# Substitutions at a nanobody interface with a Pseudomonas NTF2 family protein

## The starting design

The starting design was a 122-residue nanobody (VHH) modelled against a nuclear transport factor 2 (NTF2) family protein from Pseudomonas.

Target sequence: MKKPNPCPKAISRYVKGWTRRDAELLASAFSRKGIYVDSPHPMLDRKSLPAFLRNVSWRNFPDMTFDTLGIYGDGQRFTWEWVMHVTGSGVIAGSENKKIAVPGVDLLEMKGNKIRRAMTYFDRKALWDAVLS

Starting binder sequence: QVQLVESGGGVVQAGGSLRLSCAASGSIPSDSPMAWYRQAPGNVRRLVAAINSDSSRTNYEDSVRGRFTISRDNAENTVSLQMNSLKPEDTAIYYCNVEELAIKTGVVIESWGQGTQVTVSS

Co-folded model of the target and the binder:
Amino acid sequence: MKKPNPCPKAISRYVKGWTRRDAELLASAFSRKGIYVDSPHPMLDRKSLPAFLRNVSWRNFPDMTFDTLGIYGDGQRFTWEWVMHVTGSGVIAGSENKKIAVPGVDLLEMKGNKIRRAMTYFDRKALWDAVLS
Amino acid sequence: QVQLVESGGGVVQAGGSLRLSCAASGSIPSDSPMAWYRQAPGNVRRLVAAINSDSSRTNYEDSVRGRFTISRDNAENTVSLQMNSLKPEDTAIYYCNVEELAIKTGVVIESWGQGTQVTVSS
């Protein structure tokens, strides 16, 4: 079985930024006008993303991390397939102290060697089934 | 924005039964759980029961387990709470709830009804 080729540096920074909760590394993966979308939350631009992640996202889920199942793409568009791991918190009612694993994907659109748009999709049923386990 | 409207509250004698209903209007993600919470005077709002989108999983507060049953009708966009063997300590305002998560931003978006009063007299 052939190992995946090394991903573009921007995508590697993006994945490591999420996995290590490194806001500056993650932001460095985006082009100047790059955006992050995680519906239903409004889009976050490159400038606002680091503070939001540090002060909201990773405060709510301080052990958030990811296993990478694969990175696929054609040079302009990539998919990062992952399983997210978090410990539930009081933010999600009924989830406190539960170990939650949720599969999902990011769709990544490039501009040159930087990410122009990153969009997150995930298995919502797997999430809520784990919360109600 | 989801709008939630509770009904079925009222005054009942201890040992009696009530059935609460919650109608949802607007856009609910079809995979969202629905829940009932209650708030007694001077207390925080607490989860009573929750049900996932296909009704395959439920969760109940220990004090109501075996007495209360949550059910869901996705065709009518409703969630119900059958409350049997009611006790005075079940007296509270009961609220319907829908949660939605932006998974990596880690933000929970909650929709609440205005509540329906349940009063259990001895």

All structures and binding effects here were computed and would need confirming by experiment. Numbering is sequential along each chain and follows no antibody scheme.

The binder's CDR3 loop made most of the interface. Its I103, K104 and T105 reached into a largely aromatic pocket and hydrogen-bonded through their backbone to target D38. CDR1, CDR2 and the start of CDR3 lay against the target's C-terminal helix, from R124 to L132. Each trial made one substitution in the best design so far, called the incumbent.

## CDR2 and the C-terminal helix

Trial 1 tested S56N in CDR2, where the serine only grazed target K125. The substitution was predicted to leave binding about as it was, and it was not kept. The asparagine found no stable partner, suggesting that this position lay outside the working interface.

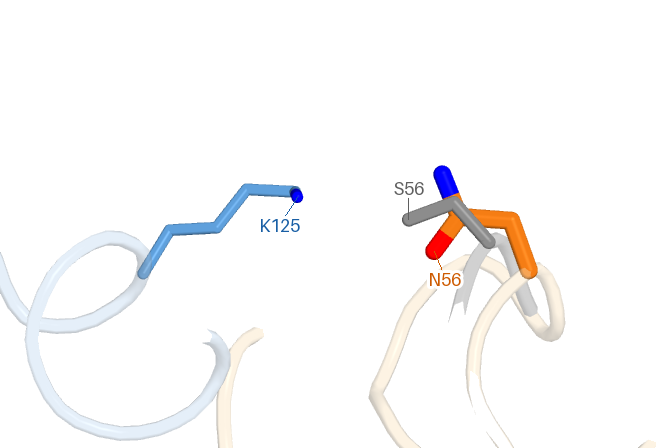
S56N near target K125, with the old side chain in gray, the new one in orange and the target in blue. These views use one predicted model apiece and draw its polar contacts as dashes; the text follows the consensus of the predictions, so the two can differ.

Trial 2 tested R57I. The arginine had rested against target D129 and L132 and hydrogen-bonded to the D129 backbone. Carrying R57I, the binder improved in predicted binding and became the incumbent. Isoleucine kept the packing without the hydrogen bond, while binder N59 gained a hydrogen bond to the backbone of target L132 and binder N52 lost contact with that leucine. A compact hydrophobic side chain may have suited this patch better than a flexible, charged one.

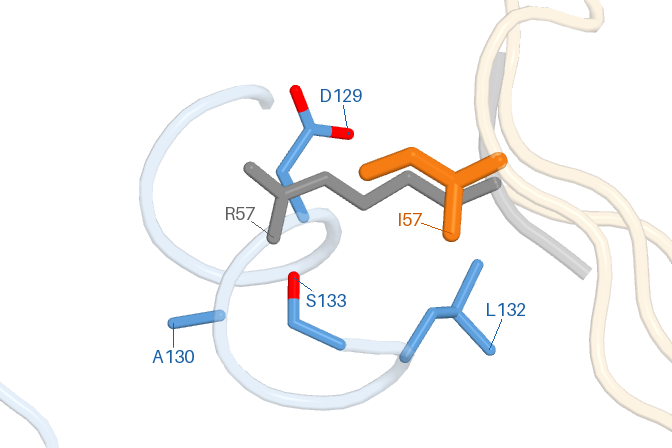
R57I with target D129, A130, L132 and S133.

## CDR3 in and around the pocket

Trial 3 made A102V, replacing an alanine that sat against target D38 and H41. The computed outcome was a loss of binding, and the incumbent stood. Valine touched target R124, L127 and W128 instead. Despite new contacts elsewhere, binder L101 and I103 lost their backbone hydrogen bonds to target R124 and D38, respectively. The branched side chain probably shifted the loop out of its fit.

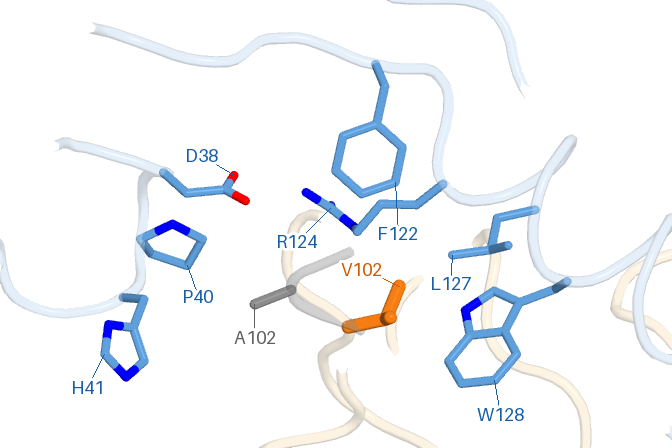
A102V with target D38, H41, R124, L127 and W128.

Trial 4 introduced E99F at a glutamate that lay against target W128. It appeared to impair predicted binding and was set aside. Phenylalanine touched the same tryptophan and no other contact changed, so the contacts did not explain the loss.

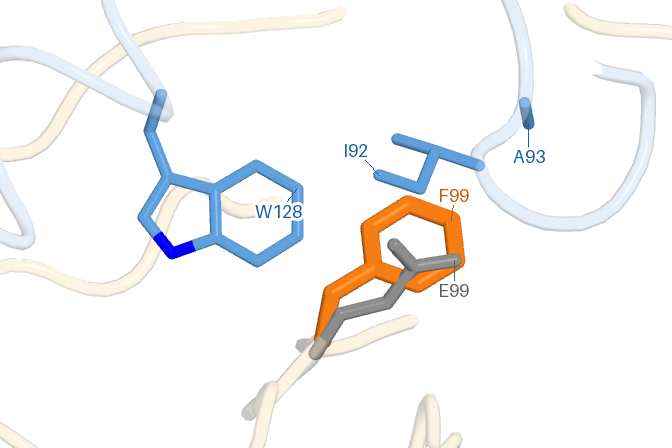
E99F with target I92, A93 and W128.

Trial 5 tested K104S. The lysine ran past target W18, F66 and W82 to form a salt bridge with target D106 and a hydrogen bond with target T120. In the prediction, K104S seemed to hurt binding severely, and lysine was retained. Serine preserved only the W18 contact and the backbone bond to target D38, and binder T105 and V108 also lost contacts. Lysine probably fitted because its long hydrocarbon stem lined the aromatic pocket while its amine reached the aspartate.

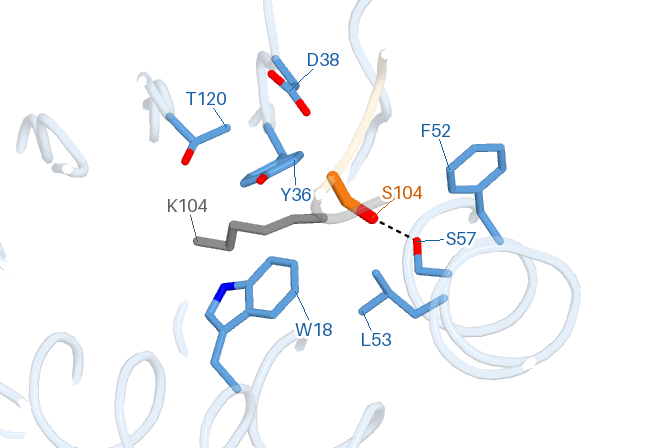
K104S with target W18, Y36, D38 and T120.

Trial 6 made G106S at a glycine whose backbone hydrogen-bonded to target N60. The substitution left modelled binding essentially as it was and was not adopted. Serine kept that bond and added contacts with target S57 and F61. Elsewhere, binder D54 settled against target K125 and binder V108 parted from target I92, so gains and losses may have cancelled.

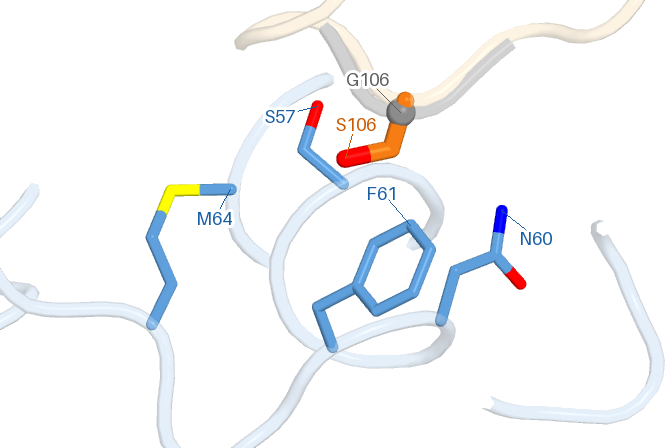
G106S with target S57, N60, F61 and M64.

## The bases of CDR2 and CDR3

Trial 7 tested I51W in CDR2, where the isoleucine had only marginal contact with target L132. Carrying I51W, the binder was greatly impaired in predicted binding, and the incumbent remained. Tryptophan made no lasting target contact. Binder N52 lost its hydrogen bond to target D129, and binder D54 and D31 lost their hold on target K125. Position 51 usually points into the nanobody core, so the extra bulk probably displaced CDR2.

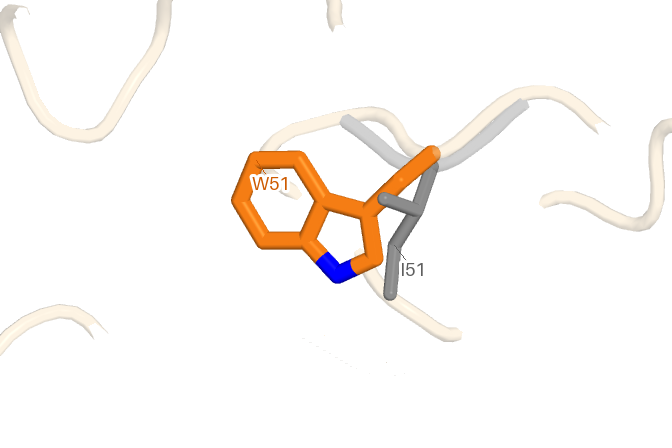
I51W, with the old binder laid onto the new pose and no target residue near enough to draw.

Trial 8 made E100D in CDR3, shortening a glutamate that just brushed target P40. The predicted outcome was a gain in binding, and E100D joined R57I in the incumbent. Aspartate packed against P40 and formed a salt bridge with target R124. Binder P33 also reached target L132, although binder L101 gave up its backbone bond to R124. The shorter side chain apparently placed the same charge better for pairing with the arginine.

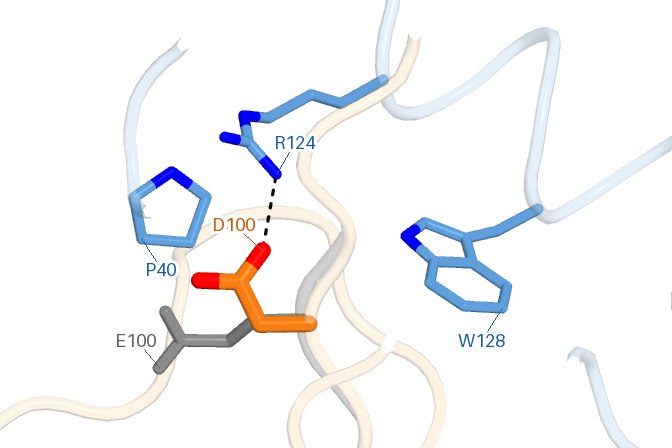
E100D with target P40, R124 and W128.

Trial 9 tested E99L at the glutamate beside target W128. It appeared to impair computed binding and was dropped. Leucine still touched W128, but binder D100, L101 and V107 lost their packing with target P40, I92 and H41, respectively. This loosening of CDR3 may have outweighed new bonds from binder D31 and L101 to target R124, though it could not account for the earlier E99F result.

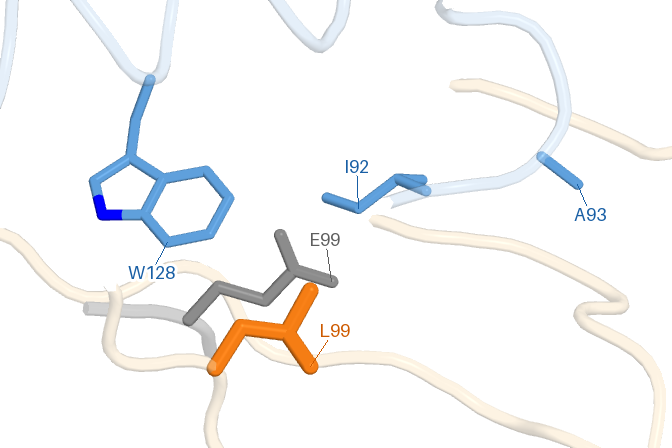
E99L with target I92, A93 and W128.

Trial 10 repeated E99F, now alongside E100D, with the glutamate still resting on target W128. It again seemed to hurt predicted binding and was not kept. The contacts were unchanged and offered no explanation. Since both hydrophobic replacements fared worse, the glutamate's charge or polarity may have mattered.

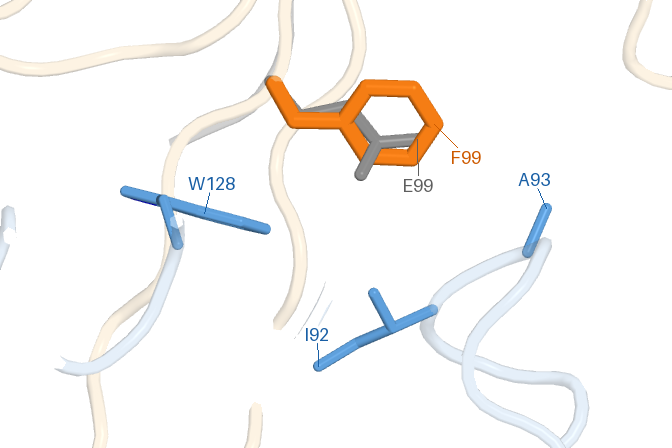
E99F in the E100D background, with target I92, A93 and W128.

## The pocket lining

Trial 11 made I103F. The isoleucine had nestled among target M84, F122 and L127, with a backbone hydrogen bond to target D38. The substitution was predicted to weaken binding sharply, and the incumbent stood. The ring kept that packing and also reached target V86, I92 and V102, but the bond to D38 disappeared. Fitting the larger group probably pulled the backbone off its anchor, at a cost the added contacts did not repay.

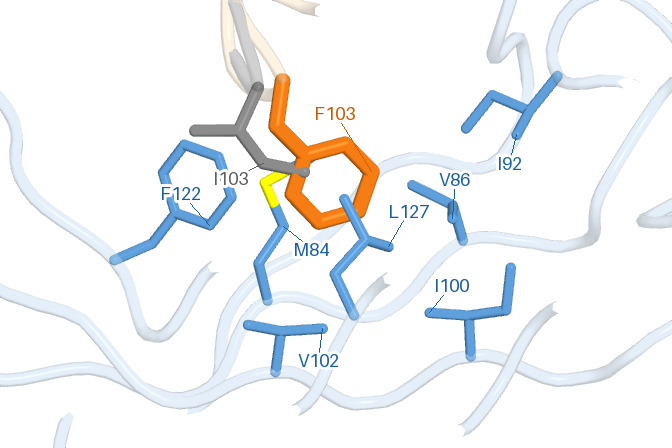
I103F with target M84, V86, I92, V102, F122 and L127.

Trial 12 tested T105L. The threonine touched target Y36, D38, H41 and F52, and its hydroxyl hydrogen-bonded to D38. Carrying T105L, the binder was about unchanged in predicted binding, so threonine stayed. Leucine kept the packing and the backbone bonds to target D38 and S57, and extended to target L44. That added burial may have offset the missing hydroxyl bond and the contacts lost by binder L101 and A102.

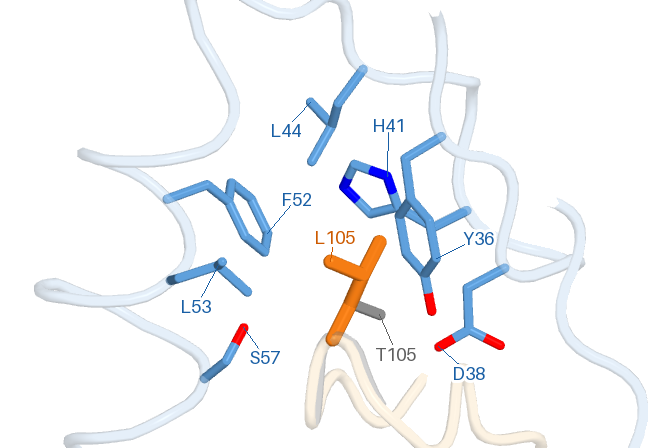
T105L with target Y36, D38, H41, L44 and F52.

Trial 13 introduced L101D at a leucine bedded against target I92, L127 and W128. The modelled outcome was a large loss of binding, and the substitution was discarded. Aspartate left this hydrophobic patch and merely skimmed target H41. Binder D100 lost its contacts with target P40 and R124, and binder A102 left target D38. The cost of burying a charge among nonpolar residues likely unseated this stretch of the loop.

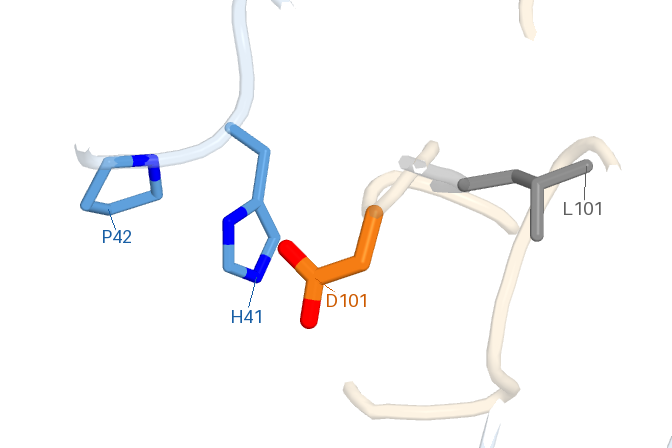
L101D with target H41 and P42, the old binder laid onto the new pose.

## CDR1 and CDR2 along the helix

Trial 14 made S32D in CDR1, where the serine had scarcely reached target W128. It appeared to impair predicted binding and was not carried forward. Aspartate formed a salt bridge with target R124 and a hydrogen bond with W128, while binder P33 lost contact with target L132. The new polar bonds may not have paid for that lost packing and for stripping water from the carboxylate.

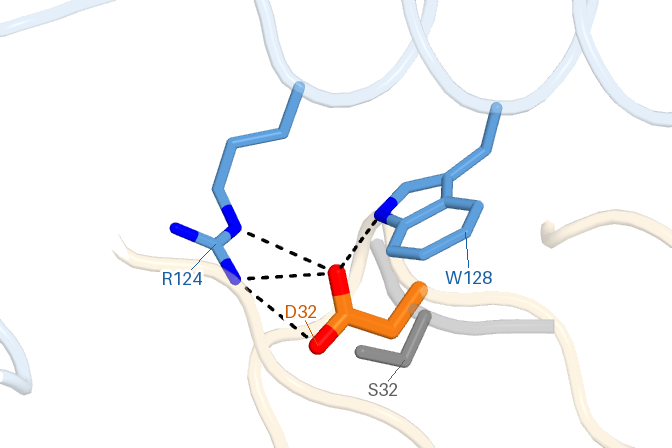
S32D with target R124 and W128.

Trial 15 tested S56A at the CDR2 serine, which had no persistent target contact in the incumbent. It seemed neutral for computed binding, and serine remained. Alanine also stayed clear of the target, consistent with the indifference seen for S56N.

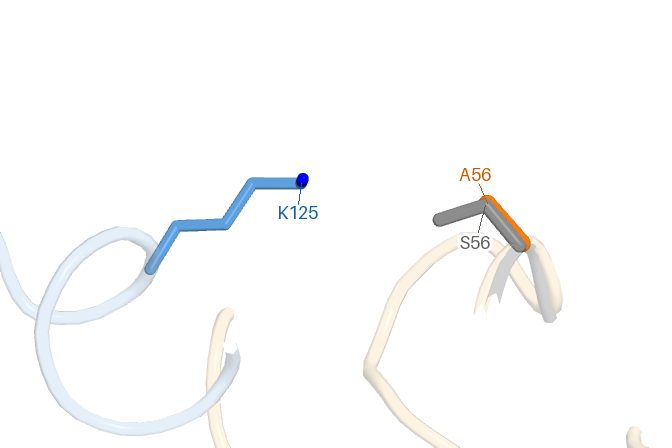
S56A near target K125.

Trial 16 made D31E in CDR1, lengthening an aspartate that lay against target R124 and K125. The substitution was predicted to strengthen binding and entered the incumbent. Glutamate touched the same residues, so the contacts left the gain unexplained. Its longer reach may have placed the negative charge more favorably near these basic side chains.

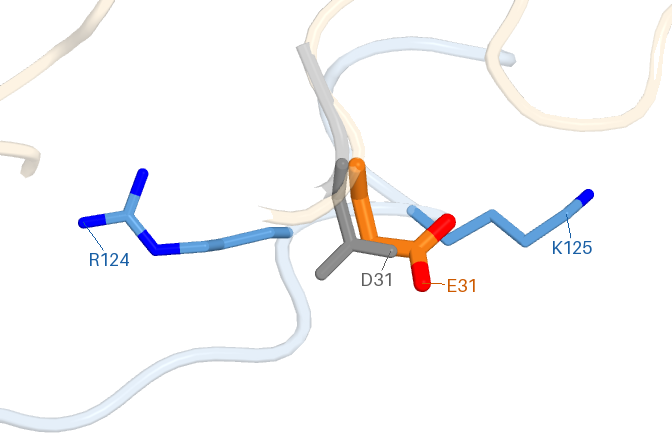
D31E with target R124 and K125.

Trial 17 tested I51F at the CDR2 isoleucine that grazed target L132. Carrying I51F, the binder fell far below the incumbent in predicted binding, and isoleucine was retained. Phenylalanine found no stable target contact, binder P33 and A50 parted from L132, and binder N52 again lost its hydrogen bond to target D129. As with tryptophan, an aromatic ring here probably distorted the surface presented to the helix.

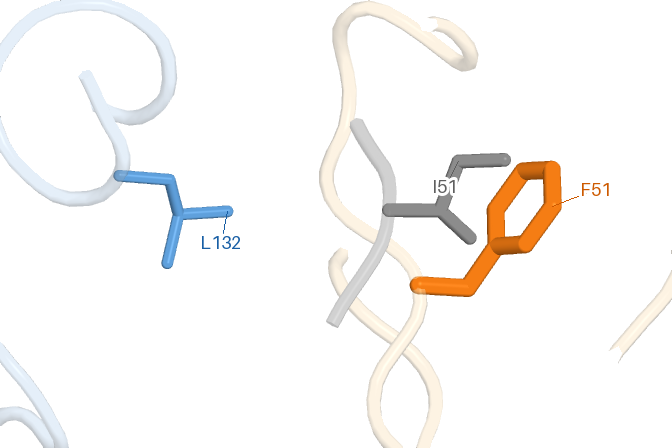
I51F near target L132.

## The complete interface

The best design carried D31E, R57I and E100D. Its predicted binding was far better than that of the starting design, and its interface was modelled with confidence.

Final binder sequence: QVQLVESGGGVVQAGGSLRLSCAASGSIPSESPMAWYRQAPGNVRRLVAAINSDSSITNYEDSVRGRFTISRDNAENTVSLQMNSLKPEDTAIYYCNVEDLAIKTGVVIESWGQGTQVTVSS

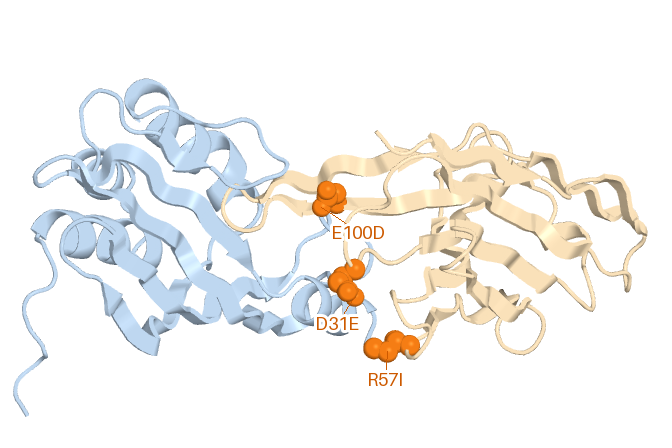
The final complex, with the target in pale blue, the binder in pale orange and side chains that differ from the start as orange spheres.

The predictions favored a binder anchored by CDR3. That meant a hydrophobic leucine at 101 against target I92, L127 and W128, a small residue at 102, isoleucine rather than phenylalanine at 103, and a long, positively charged lysine at 104 to reach target D106. Both substitutions that broke the backbone bond from binder position 103 to target D38 fared worse.

Around this anchor, the predictions favored fine adjustment to the target's helix: glutamate at binder position 31 and aspartate at 100 facing the basic patch of target R124 and K125, and isoleucine at binder position 57 against target L132. Binder positions 56, 105 and 106 tolerated the substitutions tried, without benefit. The changes to avoid in the binder were aromatic bulk at 51, hydrophobic replacement of E99, aspartate at 32 or 101, and added contacts that came at the expense of CDR3's backbone fit in the pocket.